# Shaping a nanobody against an archaeal signal peptidase

A binder at this site faces mixed chemistry: greasy isoleucines and leucines sit among flexible, charged lysines, with exposed backbone in need of hydrogen-bond partners. The target is signal peptidase I from the DPANN group, and the binder is a nanobody.

Target: MNKIISGNINNDIKNNPKKNGWFMGHFMNDNSPFKNSDFEIKWGNHKKGIIKPILGLNKTAKTMSILISGKVLIKFTEEKEVILSKQGDYVFWGAGIYHGSEALTDAVTLTIRWPSIPNDQELFKK

Starting nanobody: QVQLQESGGGLVQTGGSLRLSCKASGRTSDIVANAWSRQAPGKQREFVASISASGGYTYYSGSVKGRFTVSRDNAKETVYLQMNDLKPEDSAVYYCAAFTTENEDAEVDDADYWGRGTQVTVSS

A model of the two together, with the target as the first chain:
Amino acid sequence: MNKIISGNINNDIKNNPKKNGWFMGHFMNDNSPFKNSDFEIKWGNHKKGIIKPILGLNKTAKTMSILISGKVLIKFTEEKEVILSKQGDYVFWGAGIYHGSEALTDAVTLTIRWPSIPNDQELFKK
Amino acid sequence: QVQLQESGGGLVQTGGSLRLSCKASGRTSDIVANAWSRQAPGKQREFVASISASGGYTYYSGSVKGRFTVSRDNAKETVYLQMNDLKPEDSAVYYCAAFTTENEDAEVDDADYWGRGTQVTVSS
């Protein structure tokens, strides 16, 4: 159904906390205008010091993470790290690249992955 | 179904060393990663270090990098935290954690199992 929809992302993700800030992609309800397989989008609210200790990768999808506010560190294997510290700073990575993150301040990120594929993630165990 | 028990805490002088152990029991084959966290009085729990199930990837908070080493002995089902060059700000209760859920968004506080903690006190 074609609709005109407006709202606030923080309200939308608060009302659906199990999606962890993901608000668009294949995982949306069939009736949602935000359901699609072309891309998925996350609005990430990060408290200072929150860290994802387990690296993950996307088998197929590409990722762009964009800083809206605050500071975050995006970590990769092989000692590569990228600090996002100014609004609009971004990092892009392709499929098969393990990554993690740490919030250096309270921060907000916008993350886009494409395409939106079920079960495309793999956690680092080795 | 996974139980974790920390040991090795105690009192040590500034500049000293301790090694913490975290013994896992139960369905330990479900573990995908382990972590160490710590909590000082009146402060939020903070991440210290993590290690993948095979030991092939480790990660450290900036405050401990270069001083602490996480390792594991899977034959003993034990994760270690070697703490060197200890400082008074390292004083805290240290908790071992285990992740058994493969969730890409999992943060340190989302660990599925936690130990009861072991006290580390660093005197000046």
């Amino acid at each position: 159904m074609n609709k005109i929809i407006s709202g606030n992302i923080n309200n939308d993700i608060k009302n659906n906390p199990k999606k962890n800030g993901w608000f668009m992609g294949h995982f949306m309800n069939d009736n949602s205008p935000f359901k699609n397989s072309d891309f998925e989008i996350k609005w990430g609210n990060h408290k200072k010091g929150i860290i994802k200790p387990i690296l993950g990768l996307n088998k197929t999808a590409k990722t762009m993470s964009i800083l809206i506010s605050g500071k975050v560190l995006i970590k990769f294997t092989e000692e590569k790290e990228v600090i996002l510290s100014k609004q609009g700073d971004y990092v892009f990575w392709g499929a098969g690249i393990y990554h993690g993150s740490e919030a250096l301040t309270d921060a907000v990120t916008l993350t886009i992955r494409w395409p939106s594929i079920p079960n495309d993630q793999e956690l680092f165990k080795k | 179904q996974v139980q974790l028990q920390e040991s090795g805490g105690g009192l040590v002088q500034t500049g000293g060393s301790l090694r913490l152990s975290c013994k896992a029991s139960g369905r330990t084959s479900d573990i995908v990663a382990n972590a160490w966290s710590r909590q000082a009085p009146g402060k939020q729990r903070e991440f210290v270090a993590s290690i993948s199930a095979s030991g092939g990837y480790t990660y450290y908070s900036g405050s401990v990098k270069g001083r602490f080493t996480v390792s594991r002995d899977n034959a003993k089902e034990t994760v270690y935290l070697q703490m060197n060059d200890l400082k008074p700000e390292d004083s805290a209760v240290y908790y071992c954690a285990a992740f058994t859920t493969e969730n890409e968004d999992a943060e340190v506080d989302d660990a599925d199992y936690w130990g009861r903690g072991t006290q580390v006190t660093v005197s000046s």

Every structure and binding outcome here comes from computer prediction, not measurement. Numbering is sequential along each chain, not by an antibody scheme. Each mutant is compared with the parent, the best design so far. Swaps are always in the binder, and CDR1, CDR2 and CDR3 are its binding loops.

## 1. S52W + A106M

Q: Ser52 in CDR2 hydrogen-bonds to the backbone of target Lys125 and Lys126, while Ala106 in CDR3 grazes target Ile51, Lys52 and Pro53. Would S52W + A106M tighten or loosen the grip?

A: Loosen it greatly, the prediction says. No reliable pose emerges. Either larger side chain might crowd the interface.

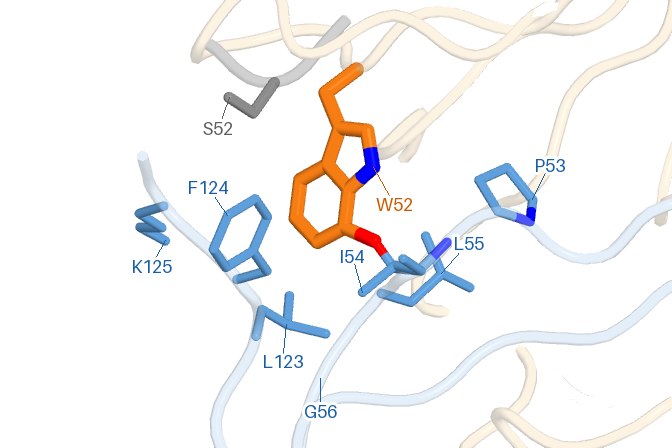
S52W near target Phe124 and Lys125, with the old side chain gray, the new one orange and target residues blue. Only one of the repeated predictions is pictured each time, with dashes for its possible hydrogen bonds; some don't hold up in repeat predictions, and the text doesn't count them.

## 2. Y57F

Q: Tyr57 in CDR2 rests against target Leu55 and Phe124. What's the verdict on Y57F?

A: Unfavourable, with weaker predicted binding. Phenylalanine keeps both contacts, but binder Ser54 loses its backbone hydrogen bond to target Lys125. The hydroxyl may help position the loop indirectly.

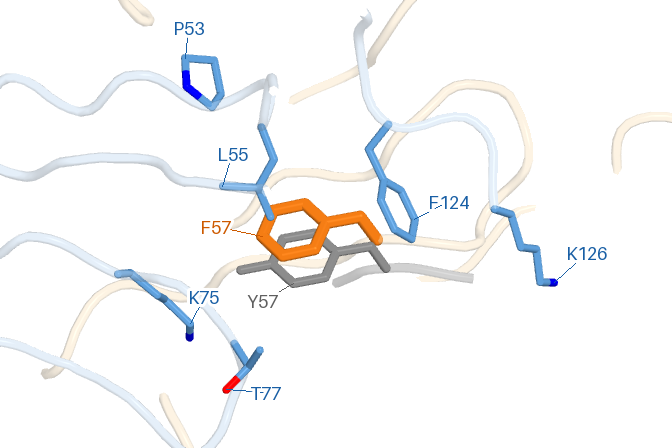
Y57F with target Leu55 and Phe124.

## 3. F99W

Q: Phe99 in CDR3 lies on target Pro53 and Ile54. I'm curious: does F99W hold the target more firmly than the parent does?

A: No, about as firmly in the model. Tryptophan touches the same residues, so the larger ring apparently fits without adding anything. Phe99 stays.

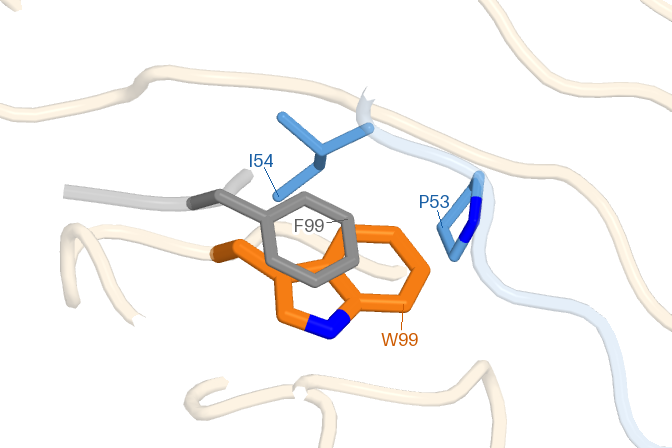
F99W with target Pro53 and Ile54.

## 4. S50D + Y59F

Q: In CDR2, Ser50 hydrogen-bonds to the backbone of target Pro53. Tyr59 touches target Ile51 and Lys75 and hydrogen-bonds to target Glu102. Is S50D + Y59F better, worse or a tie?

A: Much worse, as predicted, with no dependable pose. Aspartate cannot donate a hydrogen bond to a backbone carbonyl, a plausible cause, though neither swap is tested alone.

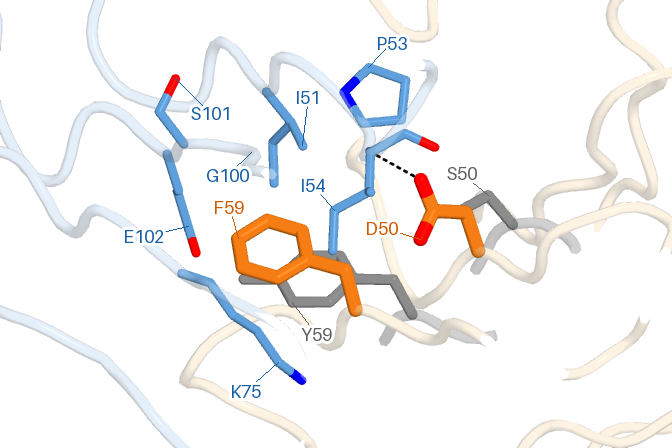
S50D + Y59F with target Ile51, Pro53, Lys75 and Glu102.

## 5. S52L + A53T

Q: Ser52 holds the backbone of the target's tail, and neighbouring Ala53 just brushes target Lys125. Would S52L + A53T tighten or loosen the grip?

A: It is expected to loosen it, and the pose is uncertain. Leucine lacks serine's hydroxyl, which may matter, but threonine could share the blame.

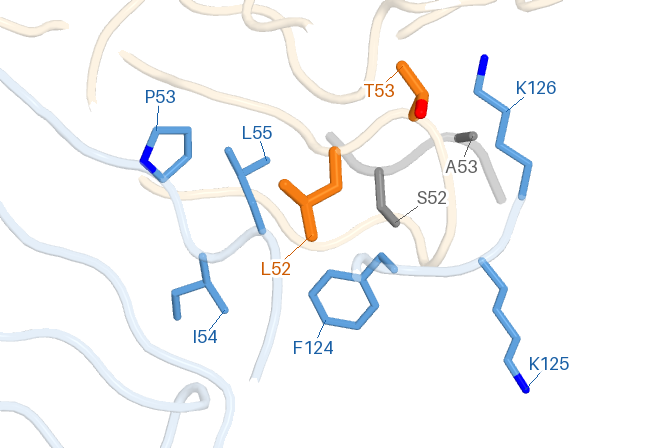
S52L + A53T with target Phe124, Lys125 and Lys126.

## 6. Y57L

Q: Tyr57 lays its ring on target Leu55 and Phe124. What's the verdict on Y57L?

A: Unfavourable: computed binding weakens, and the binder has no clear placement. Since phenylalanine also falls short, hydrophobicity alone seems insufficient here.

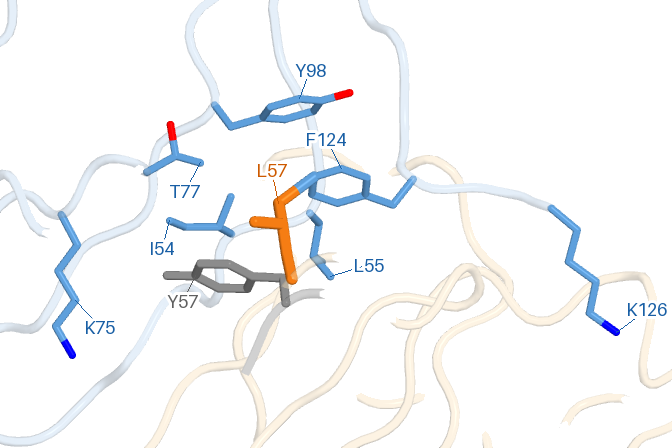
Y57L with target Leu55, Phe124 and Lys126.

## 7. Y59I

Q: Tyr59 reaches target Ile51, Lys75 and Glu102. Does Y59I leave the target more firmly bound?

A: Yes, more firmly in the prediction. Isoleucine gives up the hydrogen bond and nestles against target Ile51, Pro53 and Leu55. Binder Glu104 gains a backbone hydrogen bond to target Lys52, while binder Glu102 stops packing against target Lys125. A compact, branched side chain probably suits this greasy patch. This mutant becomes the parent.

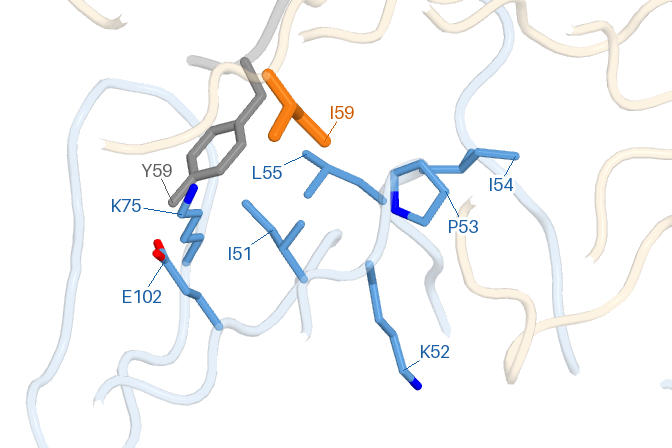
Y59I with target Ile51, Pro53, Leu55, Lys75 and Glu102.

## 8. F99Y + E102D

Q: In CDR3, Phe99 covers target Pro53 and Ile54, while Glu102 touches target Leu123 and forms a salt bridge with target Lys125. How would you tag F99Y + E102D: better, worse or tie?

A: Worse, by the model's estimate. Both new residues keep the same partners, so the contacts do not explain the drop.

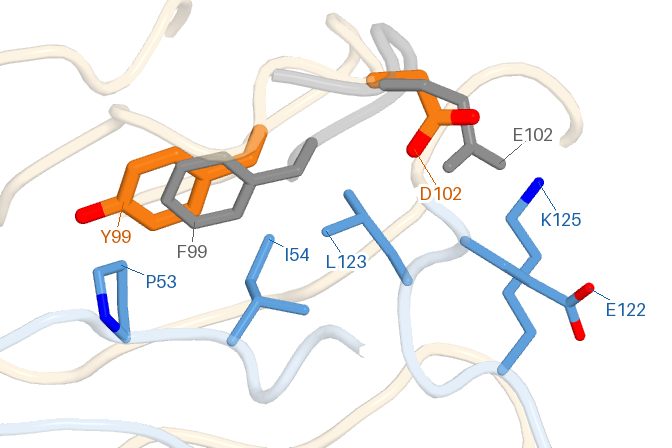
F99Y + E102D with target Pro53, Ile54, Leu123 and Lys125.

## 9. A33M + A106L

Q: Ala33 in CDR1 sits against target Ile54, and Ala106 skims target Lys52 and Pro53. Would A33M + A106L tighten or loosen the grip?

A: Loosen it sharply, in the prediction, leaving no trustworthy pose. One or both alanines may occupy space too tight for a long side chain.

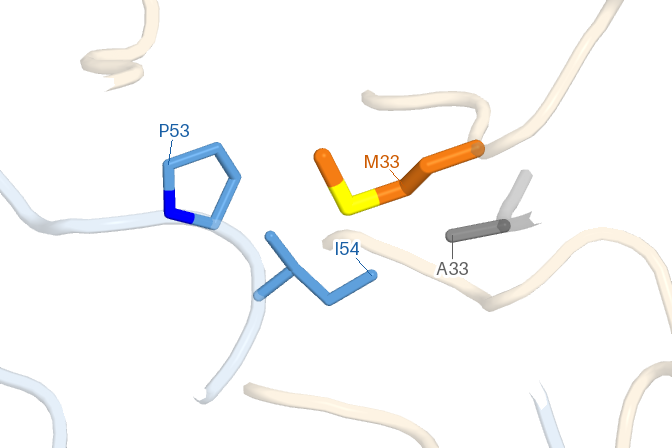
A33M with target Pro53 and Ile54.

## 10. S52V + N103S

Q: In this parent, Ser52 contacts target Phe124 and Lys125 and hydrogen-bonds to the backbone of target Lys126. Asn103 in CDR3 grazes target Leu123. What's the verdict on S52V + N103S?

A: Very unfavourable, with far weaker modelled binding. Ser103 still grazes target Leu123, but Val52 hardly meets the tail. Binder Gly56 loses its backbone bond to target Lys126, and binder Phe47 and Phe99 each lose a contact, though binder Glu102 regains packing on target Lys125. The missing hydroxyl is the likelier, unproven, cause.

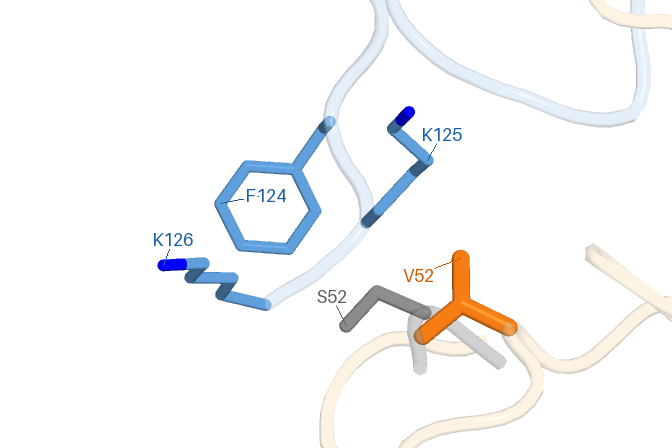
S52V with target Phe124, Lys125 and Lys126.

## 11. V32L + S54G

Q: Val32 in CDR1 touches target Leu123 and Lys125. Ser54 in CDR2 bonds to the backbone of target Lys125 through both side chain and backbone, and leans on target Lys126. Does V32L + S54G hold the target more firmly?

A: Yes, predicted binding is firmer. Leu32 packs only against target Lys125, and Gly54 keeps just the backbone-to-backbone bond. These sparser contacts do not explain the gain or assign credit. Both swaps carry forward.

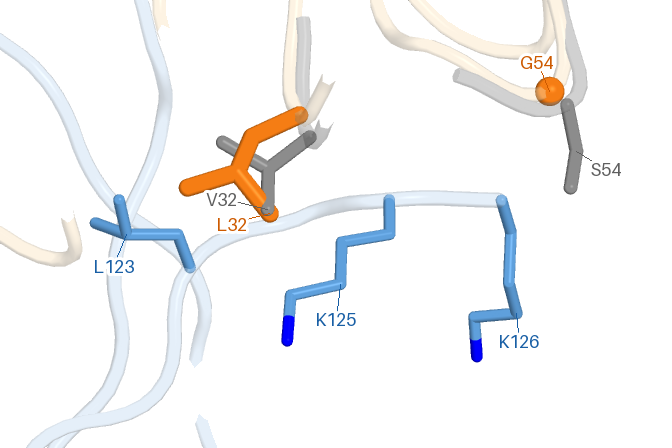
V32L + S54G with target Leu123, Lys125 and Lys126.

## 12. L32F + E107V

Q: Leu32 rests on target Lys125, and Glu107 in CDR3 on target Ile50. Is L32F + E107V better, worse or a tie?

A: A predicted tie. Phe32 adds target Ile54 and Leu123, while Val107 only brushes target Ile50, Ile51 and Pro53. The effects may cancel, or both may be small. The parent stands.

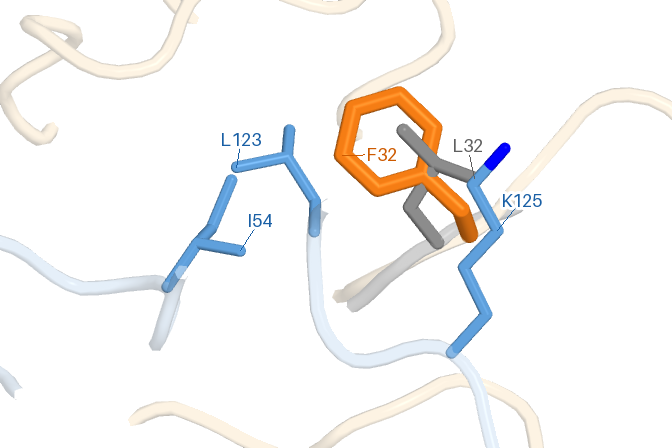
L32F with target Ile54, Leu123 and Lys125.

## 13. S52D

Q: Ser52 sits against target Phe124 and Lys125, bonded to the backbone of target Lys126. Would S52D tighten or loosen the grip?

A: Loosen it severely, the model says. Asp52 keeps only target Phe124. Binder Gly54 and Gly56 lose their backbone bonds and binder Leu32 leaves target Lys125, although binder Tyr57 picks up target Thr77. Despite the nearby lysines, this spot seems to need a hydrogen-bond donor.

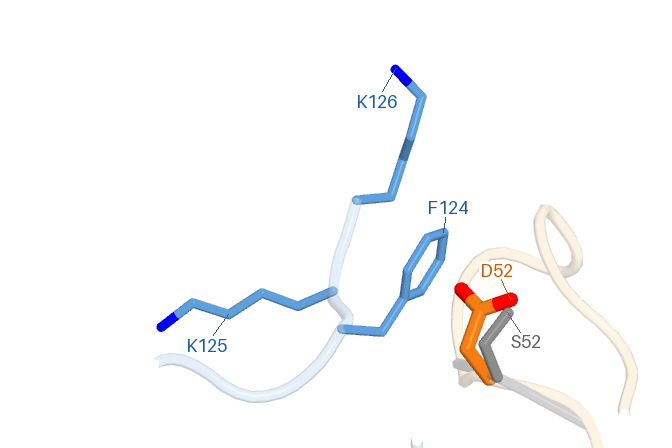
S52D with target Phe124, Lys125 and Lys126.

## 14. F99M + A106D

Q: Phe99 covers target Pro53 and Ile54, and Ala106 lightly touches target Lys52 and Pro53. What's the verdict on F99M + A106D?

A: Strongly unfavourable for predicted binding, with no settled pose. Losing the ring or crowding a charge into the interface could be responsible. Every mutant enlarging Ala106 fares badly, but each carries another swap.

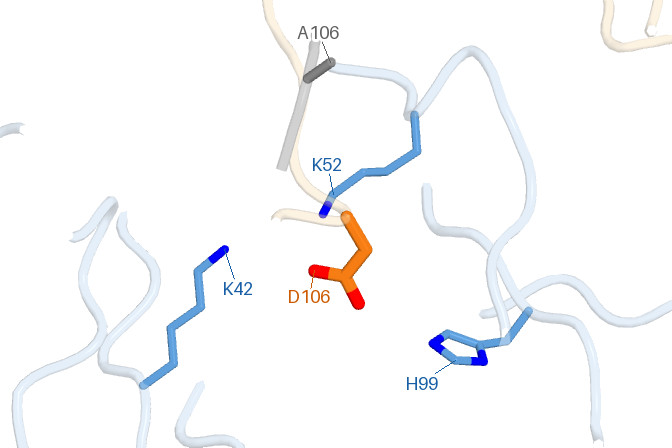
A106D, laid onto the parent's pose, with target Lys42, Lys52 and His99.

## 15. S52G

Q: Ser52 offers its hydroxyl to the backbone of target Lys126. Does S52G leave the target more firmly bound?

A: No, less firmly in the model. Gly52 makes no lasting contact. Binder Tyr57 gains target Ile54, while binder Glu102 loses target Leu123. Smallness alone is evidently not enough, so the hydroxyl probably matters.

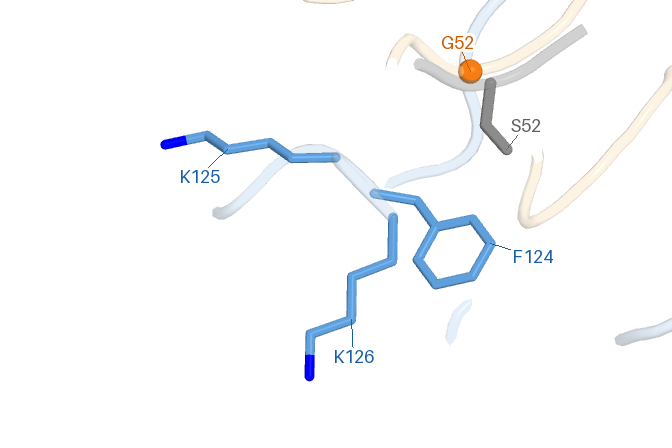
S52G with target Phe124, Lys125 and Lys126.

## 16. G54D

Q: Gly54 makes a backbone-to-backbone hydrogen bond with target Lys125. Is G54D better, worse or a tie?

A: Far worse, as computed. Asp54 touches target Lys126, but the backbone bond disappears. A short, charged side chain may disturb the loop's alignment with the tail.

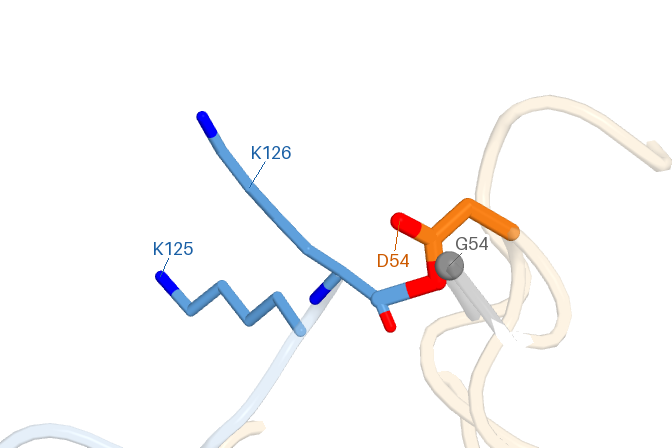
G54D with target Lys125 and Lys126.

## 17. G54Q + E104G

Q: Gly54 pairs with the backbone of target Lys125. Glu104 in CDR3 forms a salt bridge with target Arg113, touches target Gln121 and bonds through its backbone to target Lys52. Would G54Q + E104G tighten or loosen the grip?

A: Tighten it, according to the prediction. Gln54 keeps the backbone bond and lies along target Lys125 and Lys126. Gly104 gives up glutamate's contacts for a backbone bond to target Gln121. Binder Glu102 trades packing on target Leu123 for a bond to its backbone and contact with target Glu122, and binder Leu32 reaches target Leu123. Binder Ser50 and Asp105 each shed a packing contact. Added packing or a more pliable CDR3 could explain the gain, and both swaps are kept.

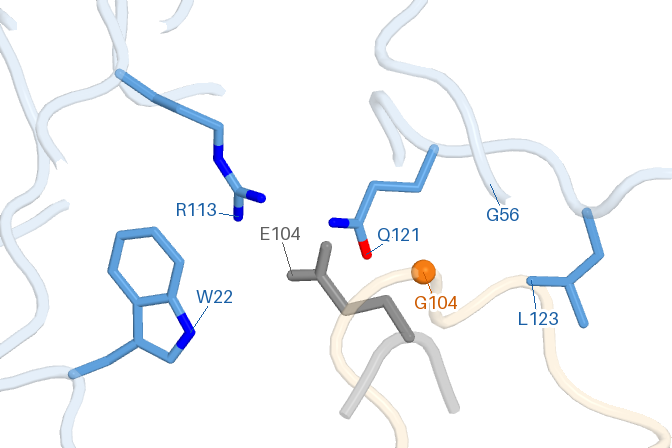
E104G with target Trp22, Arg113, Gln121 and Leu123.

## What does this target want?

The best design overall carries V32L + S54Q + Y59I + E104G. Its predicted binding is far better than the start's, with a confidently modelled interface.

Final nanobody: QVQLQESGGGLVQTGGSLRLSCKASGRTSDILANAWSRQAPGKQREFVASISAQGGYTIYSGSVKGRFTVSRDNAKETVYLQMNDLKPEDSAVYYCAAFTTENGDAEVDDADYWGRGTQVTVSS

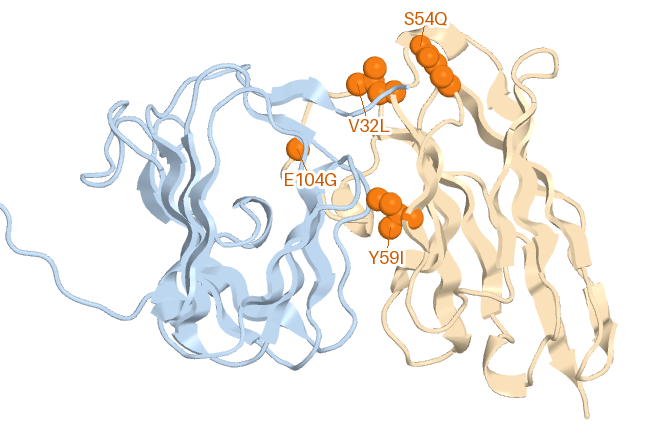
The final complex, target pale blue and binder pale orange, with side chains that differ from the start as orange spheres.

The predictions favour a CDR2 that holds the backbone of the target's Lys125 and Lys126. That means serine at binder position 52, backbone bonds from positions 53, 54 and 56, and an uncharged residue such as glutamine at 54.

For the target's greasy stretch from Ile51 to Leu55, they favour isoleucine at binder position 59, tyrosine at 57 and phenylalanine or tryptophan at 99, supported by framework Phe47 and the hydrogen bond from Ser50. In the final model, binder Glu102 and Asp105 pair with target Lys125 and Arg113. Leu32 and Gly104 belong to improved mutants, but neither is tested alone.

The predictions argue against replacing Ser52 or Tyr57, and against aspartate at 52 or 54, however inviting the lysines look. On weaker evidence from paired swaps, they also discourage aspartate at 50 and larger side chains at 33 and 106.